# Side-chain changes in a minibinder for aspartate 1-decarboxylase

How does a helical protein grip a surface with few large hydrophobic side chains? This site on bacterial aspartate 1-decarboxylase consists mostly of strands and loops, offering small residues, exposed backbone and scattered charges. A binder must fit that surface while replacing the hydrogen bonds its polar groups make with water.

Target sequence: MLSVFLKAKLHHLTVTAAELNYQGSLTLDPDFMEMVGLRQFEKILVANLENGERFETYAIAGHRGSKVCCLNGATAHKGAVGDRVIVFSFCMLDEAEIESHQPRIAVFGDANAVIRRSPI

Starting binder, 70 residues: NRVYRWIDEISEEIVRRMKRRRAGLGEDPAANERYDARNLEKRKQLFRRIYERSGEAEVRDFAEANVASA

Predicted complex (target, then binder):
Amino acid sequence: MLSVFLKAKLHHLTVTAAELNYQGSLTLDPDFMEMVGLRQFEKILVANLENGERFETYAIAGHRGSKVCCLNGATAHKGAVGDRVIVFSFCMLDEAEIESHQPRIAVFGDANAVIRRSPI
Amino acid sequence: NRVYRWIDEISEEIVRRMKRRRAGLGEDPAANERYDARNLEKRKQLFRRIYERSGEAEVRDFAEANVASA
């Protein structure tokens, strides 16, 4: 039996740009993606803390070091520059994998500065 | 003050770069007018918040990283 578990979380990222006329996705700094093992084209769930919107899309890598979090295409209707979001990805685990599973989490502060990571 | 004026200027520069990029892709500039105005105001608000909470050096670093990605 496989069950769905949290794999990765980017907690409290600030949206840095919104681009309506682009392919629907979320562009993220690859530094952020690598902190939590998130890969390009991986399916993600996004929750917007400022307006309560929740939506699914996929991640794409932006410029390294840019601290980018950009809402592209249809997702641009789901938030605005300056909104805080949480980005989740999930994995499927067999019963034998559950007890040792540790989701990878990064918590962000102002200006998308990393406050902490787990596991380190 | 001088930092708030700089925030306005850098925010406007970022939006100009985004507009140039869209124009280079053949997109109608009028189609994004509402989004550009909203993004400009939201960006100013974001940079002001960072300045007020974290100081001039932090907002300069953050805004300059945003320019480089625009």

All structures and binding outcomes here are computed rather than measured. Each round alters the binder and is compared with the working design, the best variant so far.

## Round 1: E27N and L46Y

The binder's loop residue Glu27 touches target Asn21, near the like-charged Glu19. Leu46, on helix 2, rests against target Thr14 and Gly82. The pair is predicted to be very damaging, with no reliable bound structure. Tyrosine may be too bulky here, though neither change is isolated.

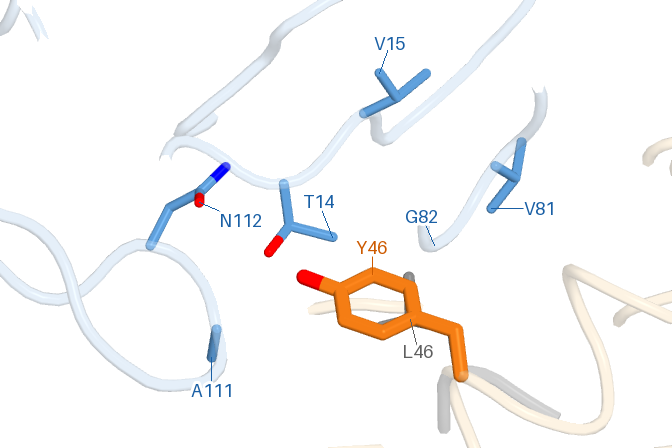
L46Y near target Thr14 and Gly82, with the old side chain gray, the new one orange and target residues blue. The close-ups each come from a single predicted structure, whose polar contacts are dashed; the text counts only contacts that most of the models share.

## Round 2: L46I and R53D

On helix 2, Leu46 covers target Thr14 and Gly82, while Arg53 forms a salt bridge with target Asp110. Predicted binding is far worse, and the binder's placement is uncertain. Aspartate could repel Asp110, and isoleucine's branch near the backbone could fit poorly.

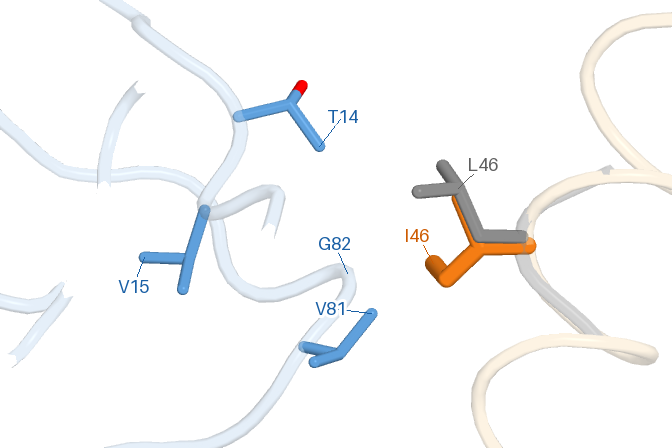
L46I overlaid on the earlier pose, beside target Thr14 and Gly82.

## Round 3: K42V and R53H

Lys42 of helix 2 lies against target Ala80 and Val81, and Arg53 pairs with target Asp110. The variant is predicted to bind much worse and has no trustworthy pose. Both replacements sacrifice reach and positive charge, so either could be responsible.

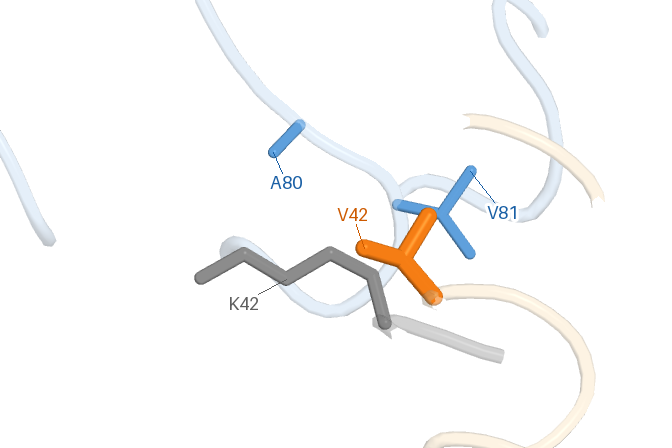
K42V beside target Ala80 and Val81.

## Round 4: R49F and R53A

Two helix 2 arginines change: Arg49, which hydrogen-bonds to the backbone of target Gly82, and Arg53, the partner of target Asp110. The prediction is severe damage, without a dependable complex. Removing neighboring polar anchors may leave this end of the helix unsecured.

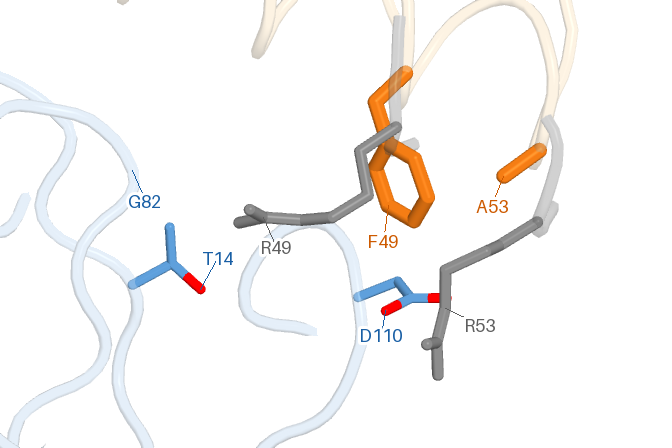
R49F and R53A with target Thr14, Gly82 and Asp110.

## Round 5: Y35M and F62S

Tyr35 on helix 2 contacts target Leu20 and Ala76, bonding to the latter's backbone. Phe62 on helix 3 spans target Thr16, Lys67 and Ala111. Modelled binding falls sharply, and no clear pose emerges. Losing two aromatic rings plausibly costs too much packing.

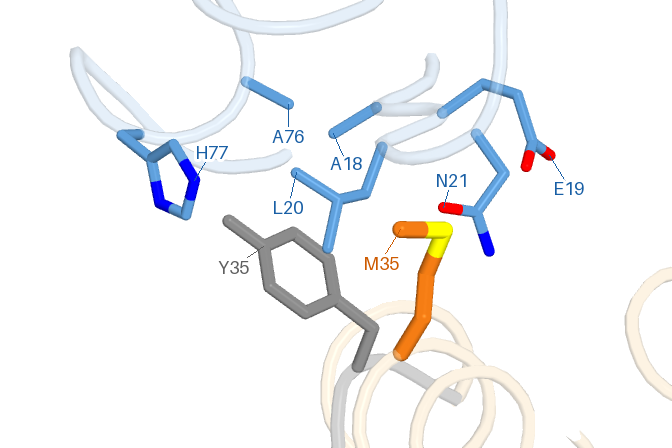
Y35M overlaid on the earlier pose, near target Leu20 and Ala76.

## Round 6: I50P and A65T

Ile50 on helix 2 touches target Ala111, and Ala65 on helix 3 touches target Ser66. Together the changes are predicted to be highly damaging, leaving the contacts uncertain. Proline lacks the backbone NH that a helix needs, making it a suspect, but threonine may contribute.

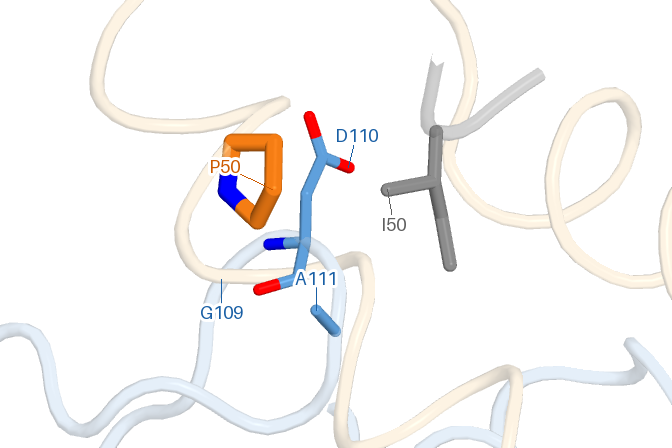
I50P overlaid on the earlier pose, near target Asp110 and Ala111.

## Round 7: A65G

Binder Ala65, which rests on target Ser66, loses its methyl group. This is predicted to be advantageous, and A65G enters the working design. Glycine only grazes Ser66, while binder Asp61 gains a salt bridge to target Lys67. Less bulk may let helix 3 settle where those charges meet.

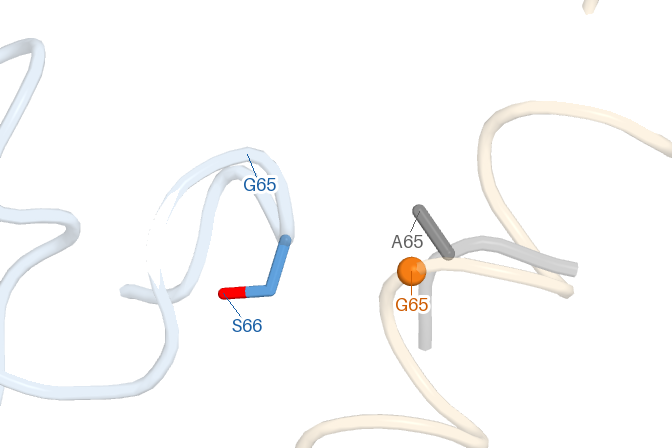
A65G beside target Gly65 and Ser66.

## Round 8: R49F

Binder Arg49, bonded to the backbone of target Gly82, now changes alone. The variant is predicted to bind worse. Phenylalanine leans on target Asp110, and a nonpolar ring beside a carboxylate is probably poor compensation for a hydrogen bond.

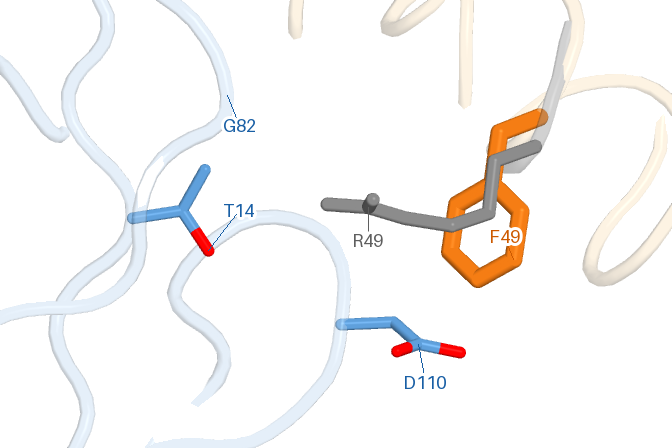
R49F with target Thr14, Gly82 and Asp110.

## Round 9: G65E

Binder Gly65, in faint contact with target Ser66, becomes glutamate. A large loss of binding is predicted. Glutamate packs against Ser66, but binder Asp61 loses its bridge to target Lys67, and binder Ser69 leaves target Val68. A larger side chain may prop helix 3 away, consistent with glycine outranking alanine.

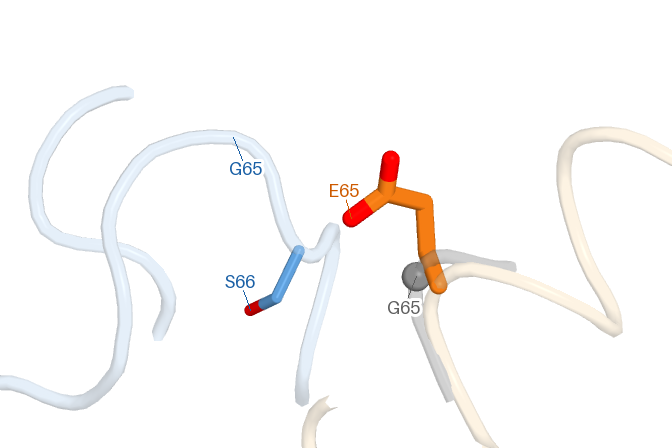
G65E beside target Gly65 and Ser66.

## Round 10: N32I and R49S

On helix 2, Asn32 touches target Leu20 and hydrogen-bonds to target Asn21, while Arg49 bonds to target Gly82. The combination is predicted to be damaging. Isoleucine merely packs against Asn21, and serine makes no lasting contact. Binder Arg22 and Leu25 gain contacts with target Glu19 and Asn21, respectively, apparently too little to offset the lost bonds.

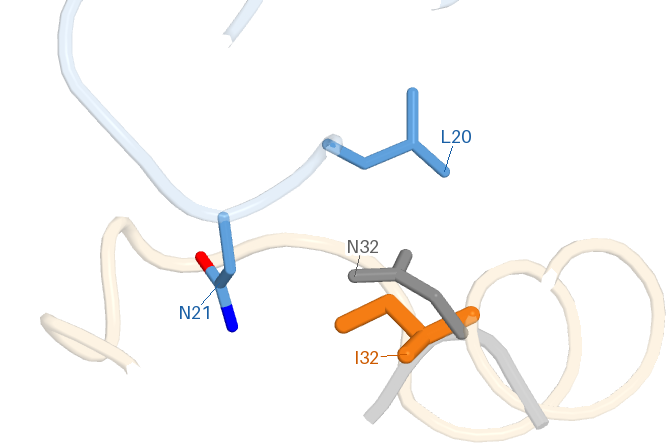
N32I beside target Leu20 and Asn21.

## Round 11: N39L

In the working design, Asn39 of helix 2 touches target Val81 and hydrogen-bonds to its backbone. With leucine, predicted binding is far worse and the model cannot place the binder reliably. The two side chains are similar in size, which points to the missing amide.

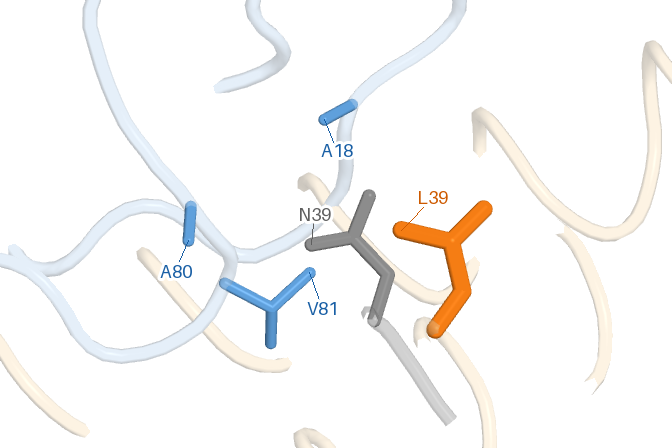
N39L overlaid on the earlier pose, near target Ala18, Ala80 and Val81.

## Round 12: Y35Q and N66Q

Binder Tyr35 contacts target Ala18, Leu20 and Ala76, bonding to the Ala76 backbone. Asn66 on helix 3 scarcely reaches target Thr16 and Ser66. The variant is predicted to bind better, and both changes are carried forward.

Gln35 lies against target Glu19 and Leu20 and bonds to the Leu20 backbone. Gln66 packs against target Thr16, hydrogen-bonding to it and to the backbone of target Ser66. Binder Met18 and Phe62 gain contacts with target Ala17 and Lys67, respectively, while binder Asn32 leaves Leu20. Glutamine's reach may suit both positions, but the credit cannot be divided.

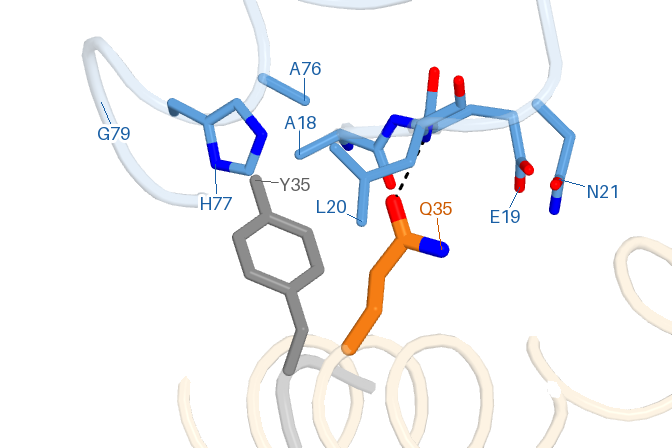
Y35Q among target Glu19, Leu20 and Ala76.

## Round 13: R22E and R53K

Arg22 on helix 1 pairs with target Glu19 and touches target Asn21; binder Arg53 pairs with target Asp110. These changes are predicted to be severely damaging, and no convincing complex results. Glutamate probably repels Glu19, while lysine keeps the charge but may not reproduce arginine's geometry.

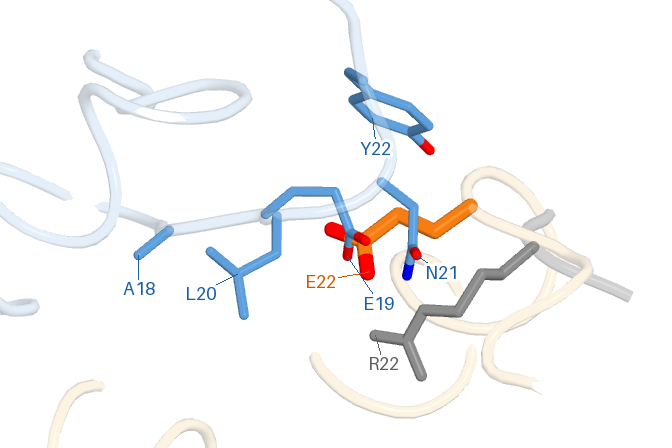
R22E overlaid on the earlier pose, near target Glu19 and Asn21.

## Round 14: E27G

Glu27 in the binder's loop rests on target Asn21. Glycine is predicted to be tolerated, with binding about the same, so the working design keeps glutamate. Contact with Asn21 fades, binder Leu25 meets target Tyr22, and binder Met18 leaves target Ala17. These shifts may roughly cancel.

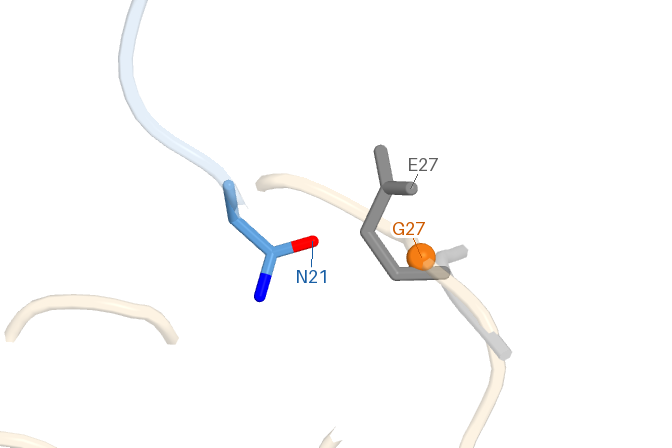
E27G beside target Asn21.

## Round 15: S69A

Ser69, near the end of helix 3, touches target Val68. Predicted binding is essentially unchanged, and serine stays. Alanine makes the same contact, suggesting that the hydroxyl matters little. Elsewhere, binder Lys42 loses touch with target Ala80.

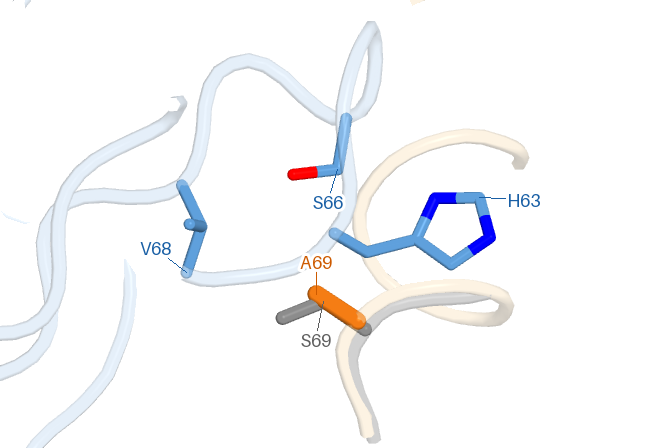
S69A with target His63, Ser66 and Val68.

## Round 16: R21F and A68T

Arg21 on helix 1 lies against target Tyr22 and hydrogen-bonds to it; Ala68 on helix 3 just brushes target His63. The variant is predicted to bind far worse, with its pose unresolved. Either the lost hydrogen bond or a branched threonine in the helix could explain this.

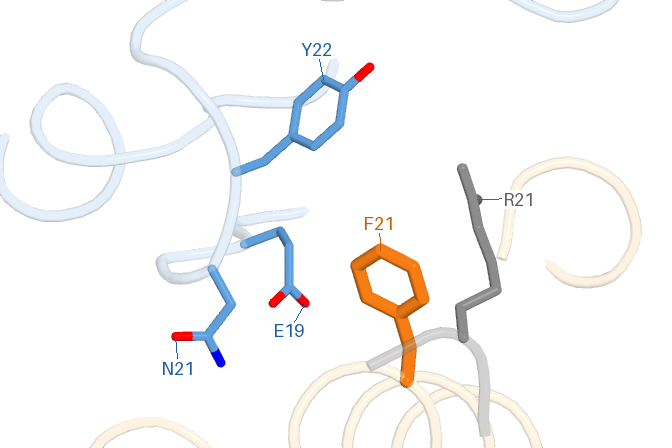
R21F near target Glu19, Asn21 and Tyr22.

## Round 17: L46M

Binder Leu46, seated on target Thr14 and Gly82, becomes methionine. The change is predicted to be very damaging. Methionine keeps those contacts and adds target Val81, while binder Asn39 and Phe62 also gain packing. However, binder Met18 and Gln35 lose contact with target Ala17 and Glu19, respectively, and binder Gln66 loses its bond to target Thr16.

The local contacts do not explain so large a loss. Leucine's shape may set how the whole binder sits, which would also fit the paired tyrosine and isoleucine variants.

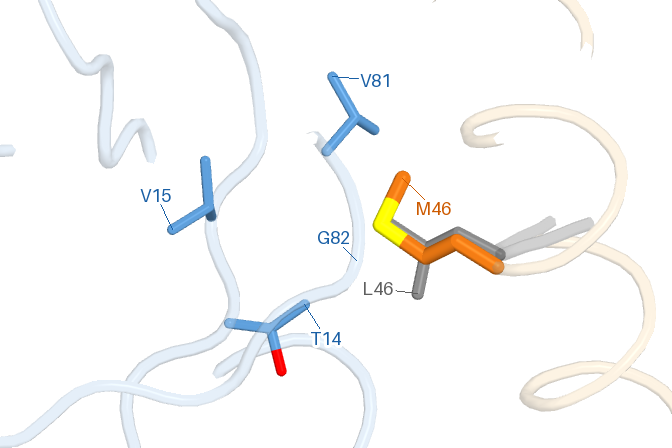
L46M with target Thr14, Val81 and Gly82.

## What the predictions favor

The best design comes from round 12, carries Y35Q, A65G and N66Q, and is predicted to bind far better than the start, with a confidently modelled interface.

Final sequence: NRVYRWIDEISEEIVRRMKRRRAGLGEDPAANERQDARNLEKRKQLFRRIYERSGEAEVRDFAEGQVASA

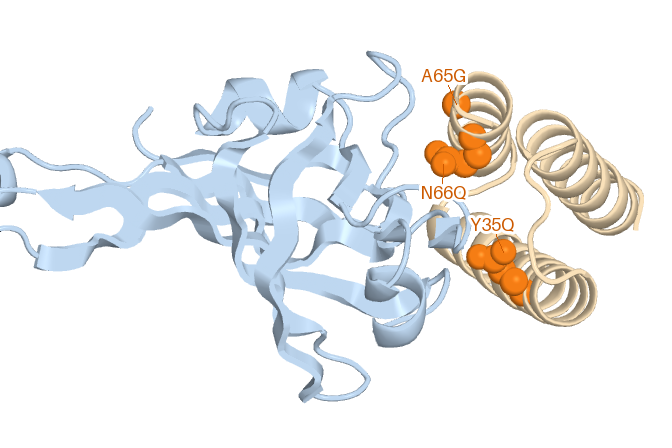
The final complex, with the target pale blue, the binder pale orange and the changes Y35Q, A65G and N66Q as orange spheres.

The predictions favor a binder whose polar side chains reach the target's backbone. Along helix 2, Gln35, Asn39, Arg43 and Arg49 bond to the backbone of target Leu20, Ala18, Thr16 and Gly82, respectively, and Gln66 extends this pattern to helix 3. Single changes support Asn39 and Arg49, whereas the glutamines are tested only together and Arg43 is untested.

Complementary charges surround these bonds: binder Arg22, Arg53 and Asp61 face target Glu19, Asp110 and Lys67. Leucine is the preferred packing residue at binder position 46, and glycine is favored at 65. Binder Arg21, Asn32, Lys42, Ile50 and Phe62 also appear worth keeping, although their evidence, like that for Arg22 and Arg53, comes from paired changes. Positions 27 and 69 tolerate smaller residues.

The predictions argue against replacing hydrogen-bonding anchors with hydrophobic groups, reversing paired charges, adding bulk at position 65, or assuming that any nonpolar side chain can stand in for Leu46.